The target is a carrier domain-containing protein from Mesorhizobium sp.

Target sequence: MGGMKLIREVYTGVDWPLLDSFGEHRPSRLMQDQVTEAIYAAIEEVNLQLPHEQRLEKSLQTRFFGPDGSGLDSLGLVNLIVLVEQKVEEHAGKSISLVNDEVMSLSDSPFESVAKLSNFITSQLQS

Starting minibinder: MKKKEKRKIFFKEALYYYKFFRRFLTNPNSLEEILAELYEENPDGAEQMVQIIKRILRRRRRR

Structure prediction before any mutation:
């Protein structure tokens, strides 16, 4: 079950340039890099409030919480999400809201990792 | 089984707290009102949230 999905995950990170929309003018790749940077800035601020052993790495593979209880608690996750919203607003010049009942009930949560969150935010900014 | 329930509770709690944080960030002058409401609904959660809000307020003071 698990081994067959690794190949798909490796390829999904690199395959799609923004050319298939109006994107000749505004590449989604550059916006996604800016979103990732905003997430890292939020992580940096959250880390100042965490014990050293609980600090999050600034990496695409970083998970915000884990099934073993590692990472952020529910309040910590919300603190991070709110900071991310603030950092994205600073870069994009518009307000976004990342959380609602529908999103929080997803089995494949966009809040599980930096990469998933970056993808989710980028799609929200482009819709 | 118990992991799926814990995950659902985790995100339900996160959604609950997010609604209060979102209101505070939109209207910082309404903090007392937001906290009073939270204390009535969830006194233990309100106490935890106050600690995080205090840290946010310290970060936002740039004057």
């Amino acid at each position: 079950m698990g081994g067959m999905k690794l190949i798909r995950e490796v390829y999904t990170g690199v395959d799609w340039p923004l050319l298939d929309s109006f994107g000749e003018h505004r590449p989604s790749r550059l916006m996604q890099d800016q979103v990732t940077e905003a997430i890292y800035a939020a992580i940096e601020e959250v880390n100042l409030q965490l014990p050293h052993e609980q600090r999050l790495e600034k990496s695409l593979q970083t998970r915000f919480f884990g099934p073993d209880g590692s990472g952020l608690d529910s309040l910590g996750l919300v603190n991070l999400i709110v900071l991310v919203e603030q950092k994205v607003e600073e870069h994009a010049g518009k307000s976004i809201s990342l959380v609602n009942d529908e999103v929080m009930s997803l089995s494949d949560s966009p809040f599980e990792s930096v990469a998933k969150l970056s993808n989710f935010i980028t799609s929200q900014l482009q819709s | 089984m118990k992991k799926k329930e814990k995950r659902k509770i985790f995100f339900k709690e996160a959604l609950y707290y997010y609604k209060f944080f979102r209101r505070f960030l939109t209207n910082p002058n309404s903090l007392e009102e937001i906290l009073a409401e939270l204390y009535e609904e969830n006194p233990d959660g309100a106490e935890q949230m106050v600690q995080i809000i205090k840290r946010i307020l310290r970060r936002r003071r740039r004057r």

All structures and binding outcomes here are computed predictions, and none has been measured.

## Mutant 1

True or false: glutamine in place of the binder's Tyr18, with leucine in place of Ile52, would cost binding.

Result: True, binding is predicted to fall. Tyr18, in helix 1, lies against the target's Val78, Ile81, Val82 and Val99 and hydrogen-bonds to Glu85 and Ser97. Ile52, in helix 3, touches target Leu75 and Asn79. The mutant cannot be placed reliably, so its contacts are unknown. The starting design remains the template.

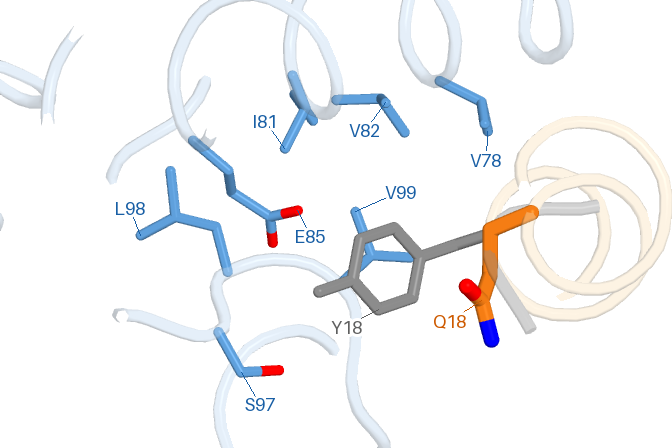
Glutamine (orange) in place of Tyr18 (gray), near target Ile81, Glu85 and Val99 (blue). Throughout, dashed lines are the polar contacts of just the one model drawn; the text follows the consensus of the predictions, so the two can differ.

## Mutant 2

Is asparagine in place of Tyr18, with histidine in place of Arg55 in helix 3, a gain or a loss?

Result: Seemingly neither; the prediction is a wash. Asn18 keeps only target Val99, while His55 meets target Gln49 as arginine does. New contacts from binder Phe11 and Leu15 may compensate. The template stands.

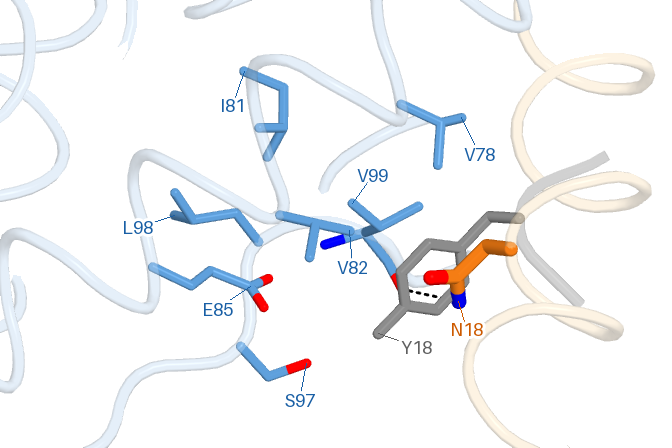
Asparagine in place of Tyr18, near target Glu85 and Val99.

## Mutant 3

How does binding shift with valine in place of Ala14 in helix 1 and arginine in place of Gln48 in helix 3?

Result: It shifts upward in the prediction. Alanine only grazes the target, whereas the larger valine nestles against Ser74, Leu77, Val78 and Met104. Arg48 keeps glutamine's contact with target Leu75 and adds a salt bridge to Asp73. Either could help, and both enter the template.

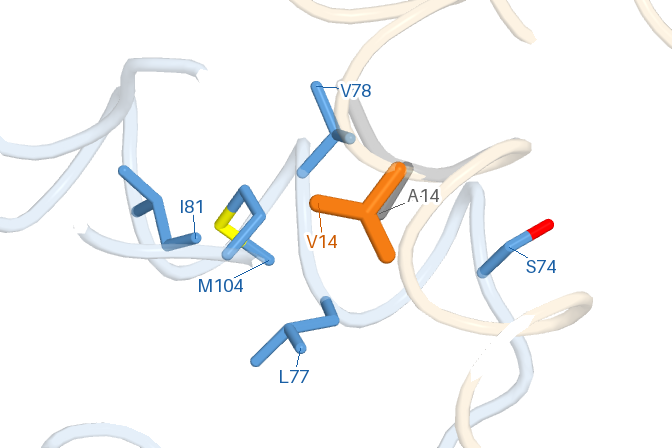
Valine in place of Ala14, near target Leu77, Val78 and Met104.

## Mutant 4

True or false: leucine in place of Phe10 in helix 1, with lysine in place of Tyr18, weakens the binder.

Result: True, it is predicted to be much weaker. The template's Phe10 covers target Phe65, Asp73, Ser74 and Leu77. Removing two aromatic rings may sacrifice too much packing, though there is no dependable model of the mutant complex. Neither substitution is kept.

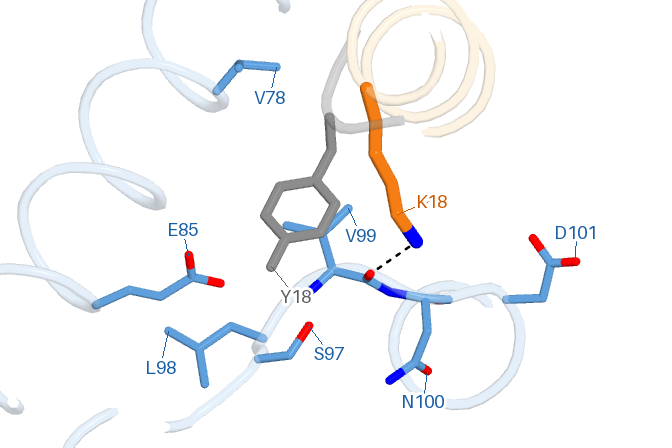
Lysine in place of Tyr18, near target Glu85 and Val99.

## Mutant 5

True or false: leucine in place of Phe21 and methionine in place of Arg22, both in helix 1, would cost binding.

Result: False; predicted binding rises. Leucine touches target Val82 just as phenylalanine does. Arg22 only skims target Glu85, Ile96 and Ser97, and methionine finds no lasting partner. Binder Ile52 regains a contact with target Leu75, but little else explains the gain. This becomes the template.

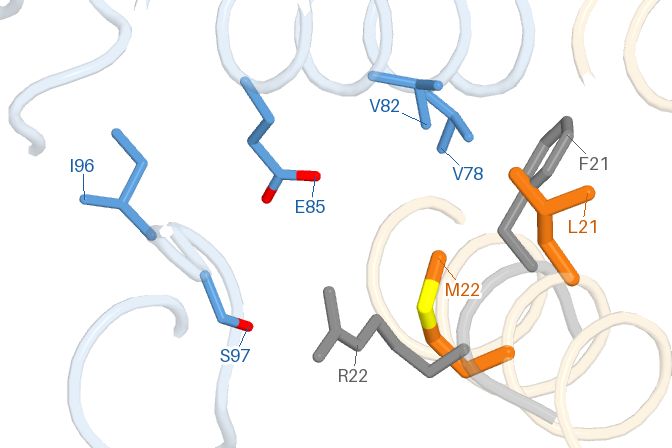
Leucine and methionine in place of Phe21 and Arg22, near target Val82 and Glu85.

## Mutant 6

In helix 3, is valine in place of Gly45, with threonine in place of Arg59, a gain or a loss?

Result: Apparently neither; predicted binding holds. Valine, like glycine, hardly reaches target Leu75. Threonine gives up arginine's salt bridge to target Glu45 and hydrogen bond to Gln86, but escapes the like charge of Lys87, so the effects may cancel. The template is unchanged.

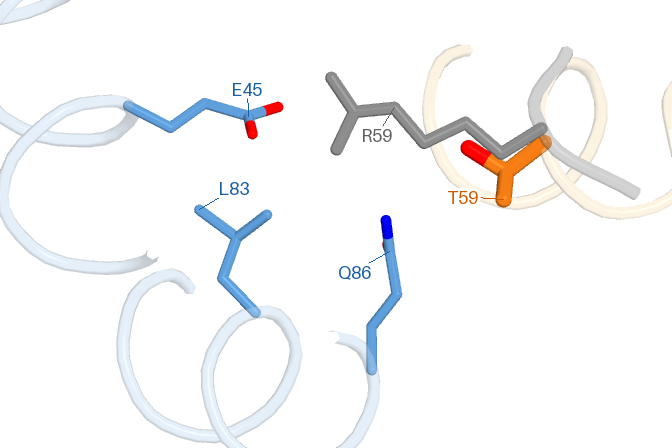
Threonine in place of Arg59, near target Glu45 and Gln86.

## Mutant 7

How does binding shift with aspartate in place of Tyr17 in helix 1?

Result: It shifts sharply downward in the prediction. Tyrosine rests on target Ser74, Leu75 and Val78. Aspartate still touches Leu75 and hydrogen-bonds to Ser74, but loses Val78, and binder Glu13 loses its own bond to Ser74. A short, charged side chain probably suits this largely nonpolar patch poorly. Tyr17 stays.

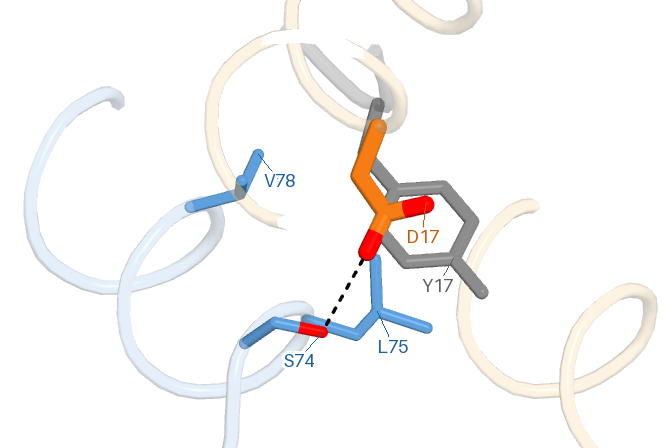
Aspartate in place of Tyr17, near target Ser74, Leu75 and Val78.

## Mutant 8

True or false: phenylalanine in place of Tyr18, with methionine in place of Arg55, weakens the binder.

Result: True, it is predicted to weaken. Phenylalanine keeps nonpolar contacts but lacks the hydroxyl that bonds to target Glu85 and Ser97. Methionine touches target Val82 and Leu83 but drops the hydrogen bond Arg55 now makes to Asn79. Either polar loss could matter, and the template stands.

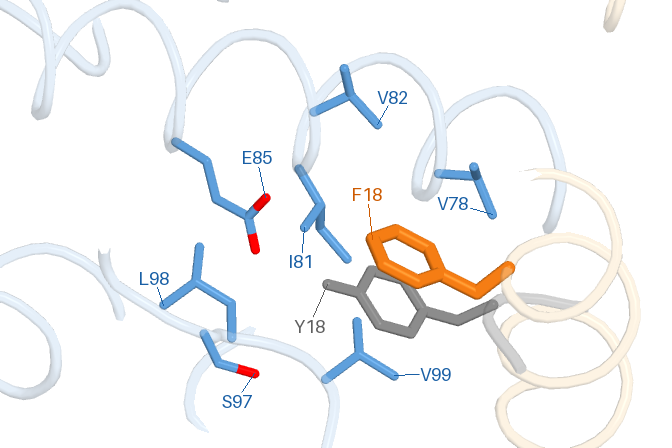
Phenylalanine in place of Tyr18, near target Ile81, Glu85 and Ser97.

## Mutant 9

True or false: arginine in place of Glu13 in helix 1, with tryptophan in place of Arg55, would cost binding.

Result: True, some predicted binding is lost. Arg13 touches target Ser74 without glutamate's hydrogen bond. Trp55 spreads across target Glu45, Asn79 and Leu83 but no longer bonds to Asn79. The added bulk seems not to repay those losses, and neither substitution is retained.

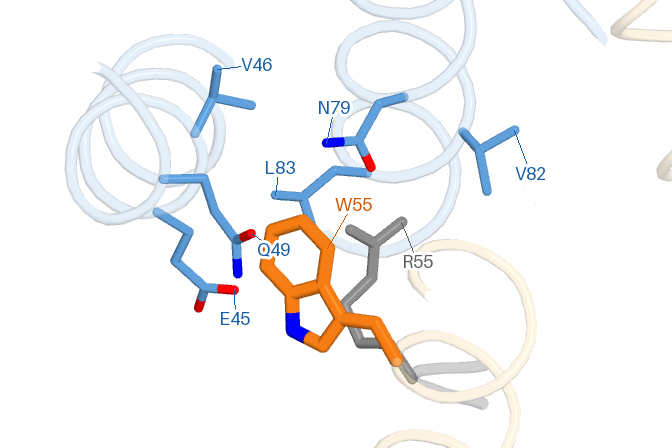
Tryptophan in place of Arg55, near target Glu45, Asn79 and Leu83.

## Mutant 10

Is glutamine in place of both Tyr18 and Arg59 a gain or a loss?

Result: Seemingly a loss, by prediction. Gln18 reaches only target Val99, and binder Lys19 loses its salt bridge to target Asp101. Gln59 hydrogen-bonds to target Glu45 and Gln86 but cannot form arginine's salt bridge. Asn18 is equally sparse in mutant 2 without a net loss, so position 18's contacts alone cannot explain this. The template stays.

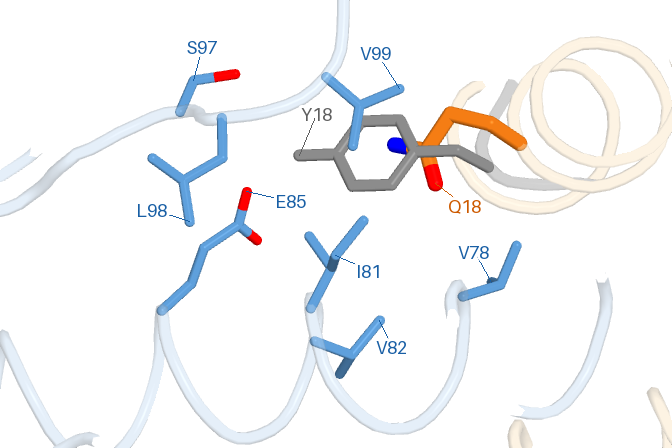
Glutamine in place of Tyr18, near target Glu85, Ser97 and Val99.

## Mutant 11

How does binding shift with tryptophan in place of Tyr18 and phenylalanine in place of Leu21?

Result: Predicted binding shifts downward. Tryptophan covers target Val78, Ile81, Val82 and Val99 but bonds to neither Glu85 nor Ser97. The restored Phe21 touches Val82, as leucine does. Binder Val14, Leu15 and Ile52 each lose a contact, perhaps because the larger rings disturb the fit. Neither is adopted.

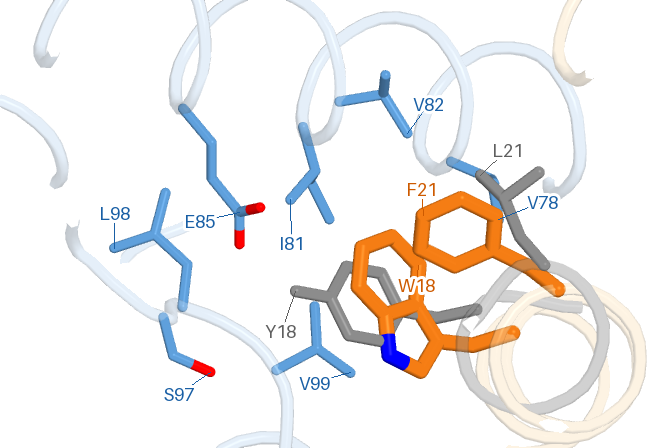
Tryptophan and phenylalanine in place of Tyr18 and Leu21, near target Val82 and Glu85.

## Mutant 12

True or false: glutamine in place of Glu13, with serine in place of Ile52, weakens the binder.

Result: True, it is expected to bind far more weakly. Gln13 preserves the hydrogen bond to target Ser74, though not the packing. Little serine loses isoleucine's contact with target Leu75 and scarcely reaches Asn79. That missing bulk is a plausible cause, but is not tested alone. The template stands.

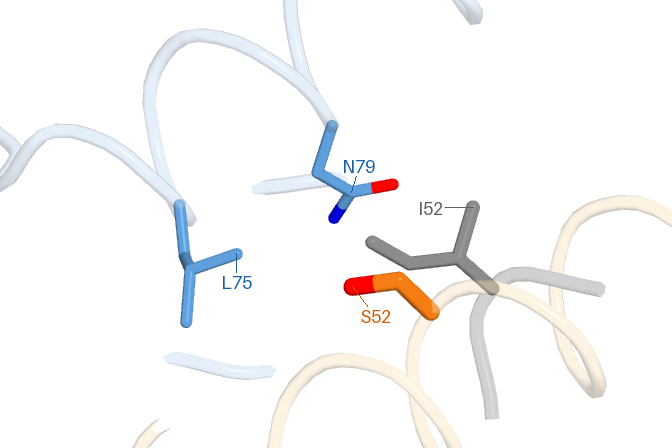
Serine in place of Ile52, near target Leu75 and Asn79.

## Mutant 13

True or false: leucine in place of Phe10, with methionine in place of Arg48, would cost binding.

Result: True, computed binding drops. Leucine keeps target Phe65, Asp73 and Ser74 but falls short of Leu77. Uncharged methionine touches target Leu75 and Asn79 but forfeits the Asp73 salt bridge. Both losses could contribute, and the template is unchanged.

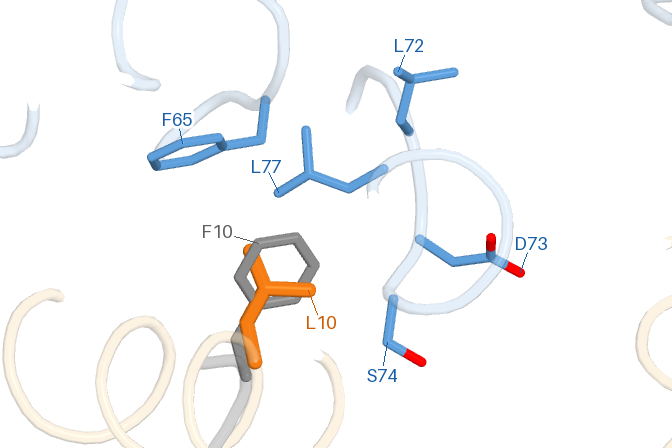
Leucine in place of Phe10, near target Phe65 and Leu77.

## Mutant 14

Is leucine in place of Met49, in helix 3, a gain or a loss?

Result: Seemingly a gain, by prediction. Methionine only brushes target Leu75, while leucine settles against it, even as binder Ile52 loses that contact. Leucine's branched end probably fits this nonpolar neighbor better. Leu49 joins the template.

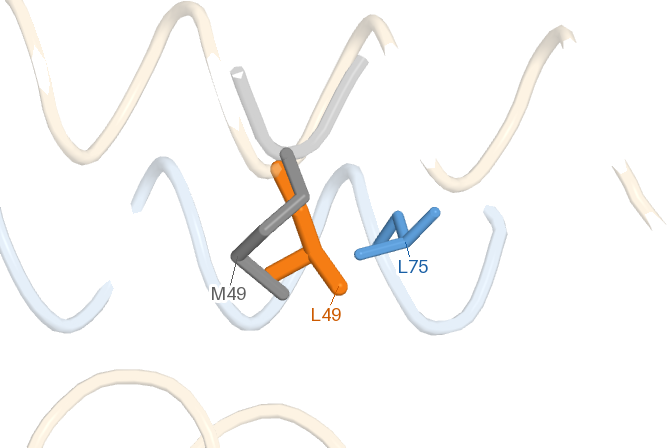
Leucine in place of Met49, beside target Leu75.

## Mutant 15

How does binding shift with phenylalanine in place of Met22 and isoleucine in place of Leu49?

Result: It shifts steeply downward in the prediction. The contacts do not explain why: Ile49 still meets target Leu75, and Phe22 has no stable partner where methionine merely grazes target Val82 and Glu85. Isoleucine branches nearer the backbone and may suit the helix less well. Neither is kept.

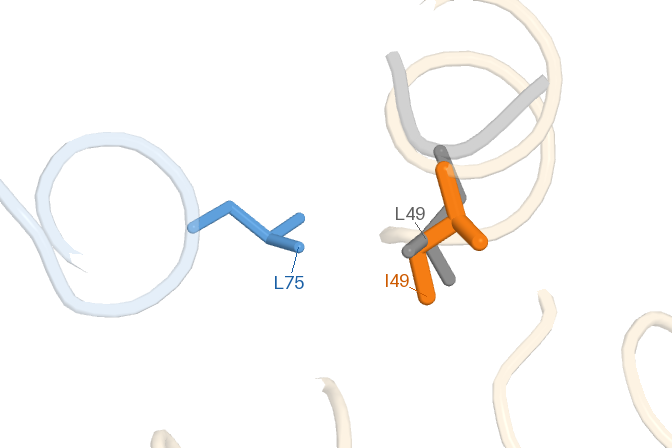
Isoleucine in place of Leu49, beside target Leu75.

## Mutant 16

True or false: proline in place of Lys3, at the start of helix 1, weakens the binder.

Result: False; predicted binding barely shifts. Lysine only skims target Pro67, and proline makes no consistent contact, so there is probably little to lose. Lys3 stays.

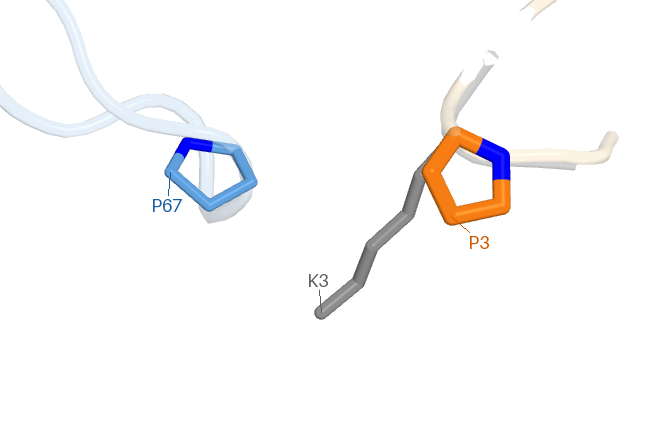
Proline in place of Lys3, near target Pro67.

## The overall best

Mutant 14 carries Val14, Leu21, Met22, Arg48 and Leu49. Its interface is modelled with confidence, and it is predicted to bind far better than the starting design.

Final sequence: MKKKEKRKIFFKEVLYYYKFLMRFLTNPNSLEEILAELYEENPDGAERLVQIIKRILRRRRRR

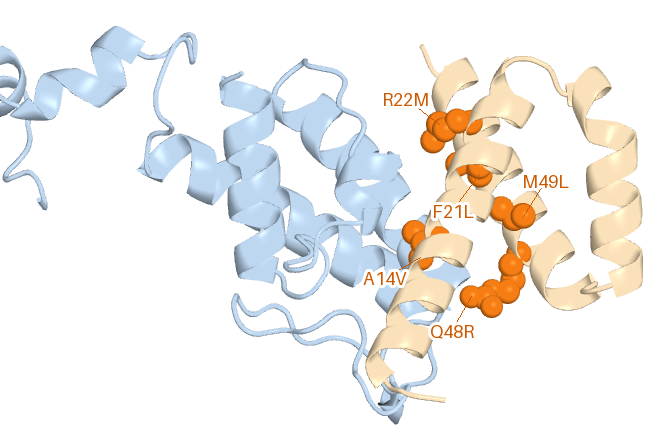
The final complex, with the target pale blue, the binder pale orange and substituted side chains as orange spheres.

## What this target wants

The predictions favor nonpolar side chains over the target's helical stretch from Leu75 to Val82. On binder helix 1, that means aromatic rings at 10 and 17 and valine at 14, with Phe11 and Leu15 reaching target Met104. Tyrosine at 18 offers both packing and hydrogen bonds; no mutant replacing it improves, though one with asparagine holds level. On helix 3, they favor leucine at 49 against target Leu75 and isoleucine at 52.

Polar partners complete the modelled interface: binder Glu13 with target Ser74, Arg48 with Asp73, and Arg55 with Asn79. Binder positions 3, 45 and 59 appear more tolerant.

The predictions argue most directly against aspartate at 17. From paired substitutions, they also caution against serine at 52, leucine at 10, phenylalanine at 22 with isoleucine at 49, and trading hydrogen bonds for nonpolar contact at 18 and 55.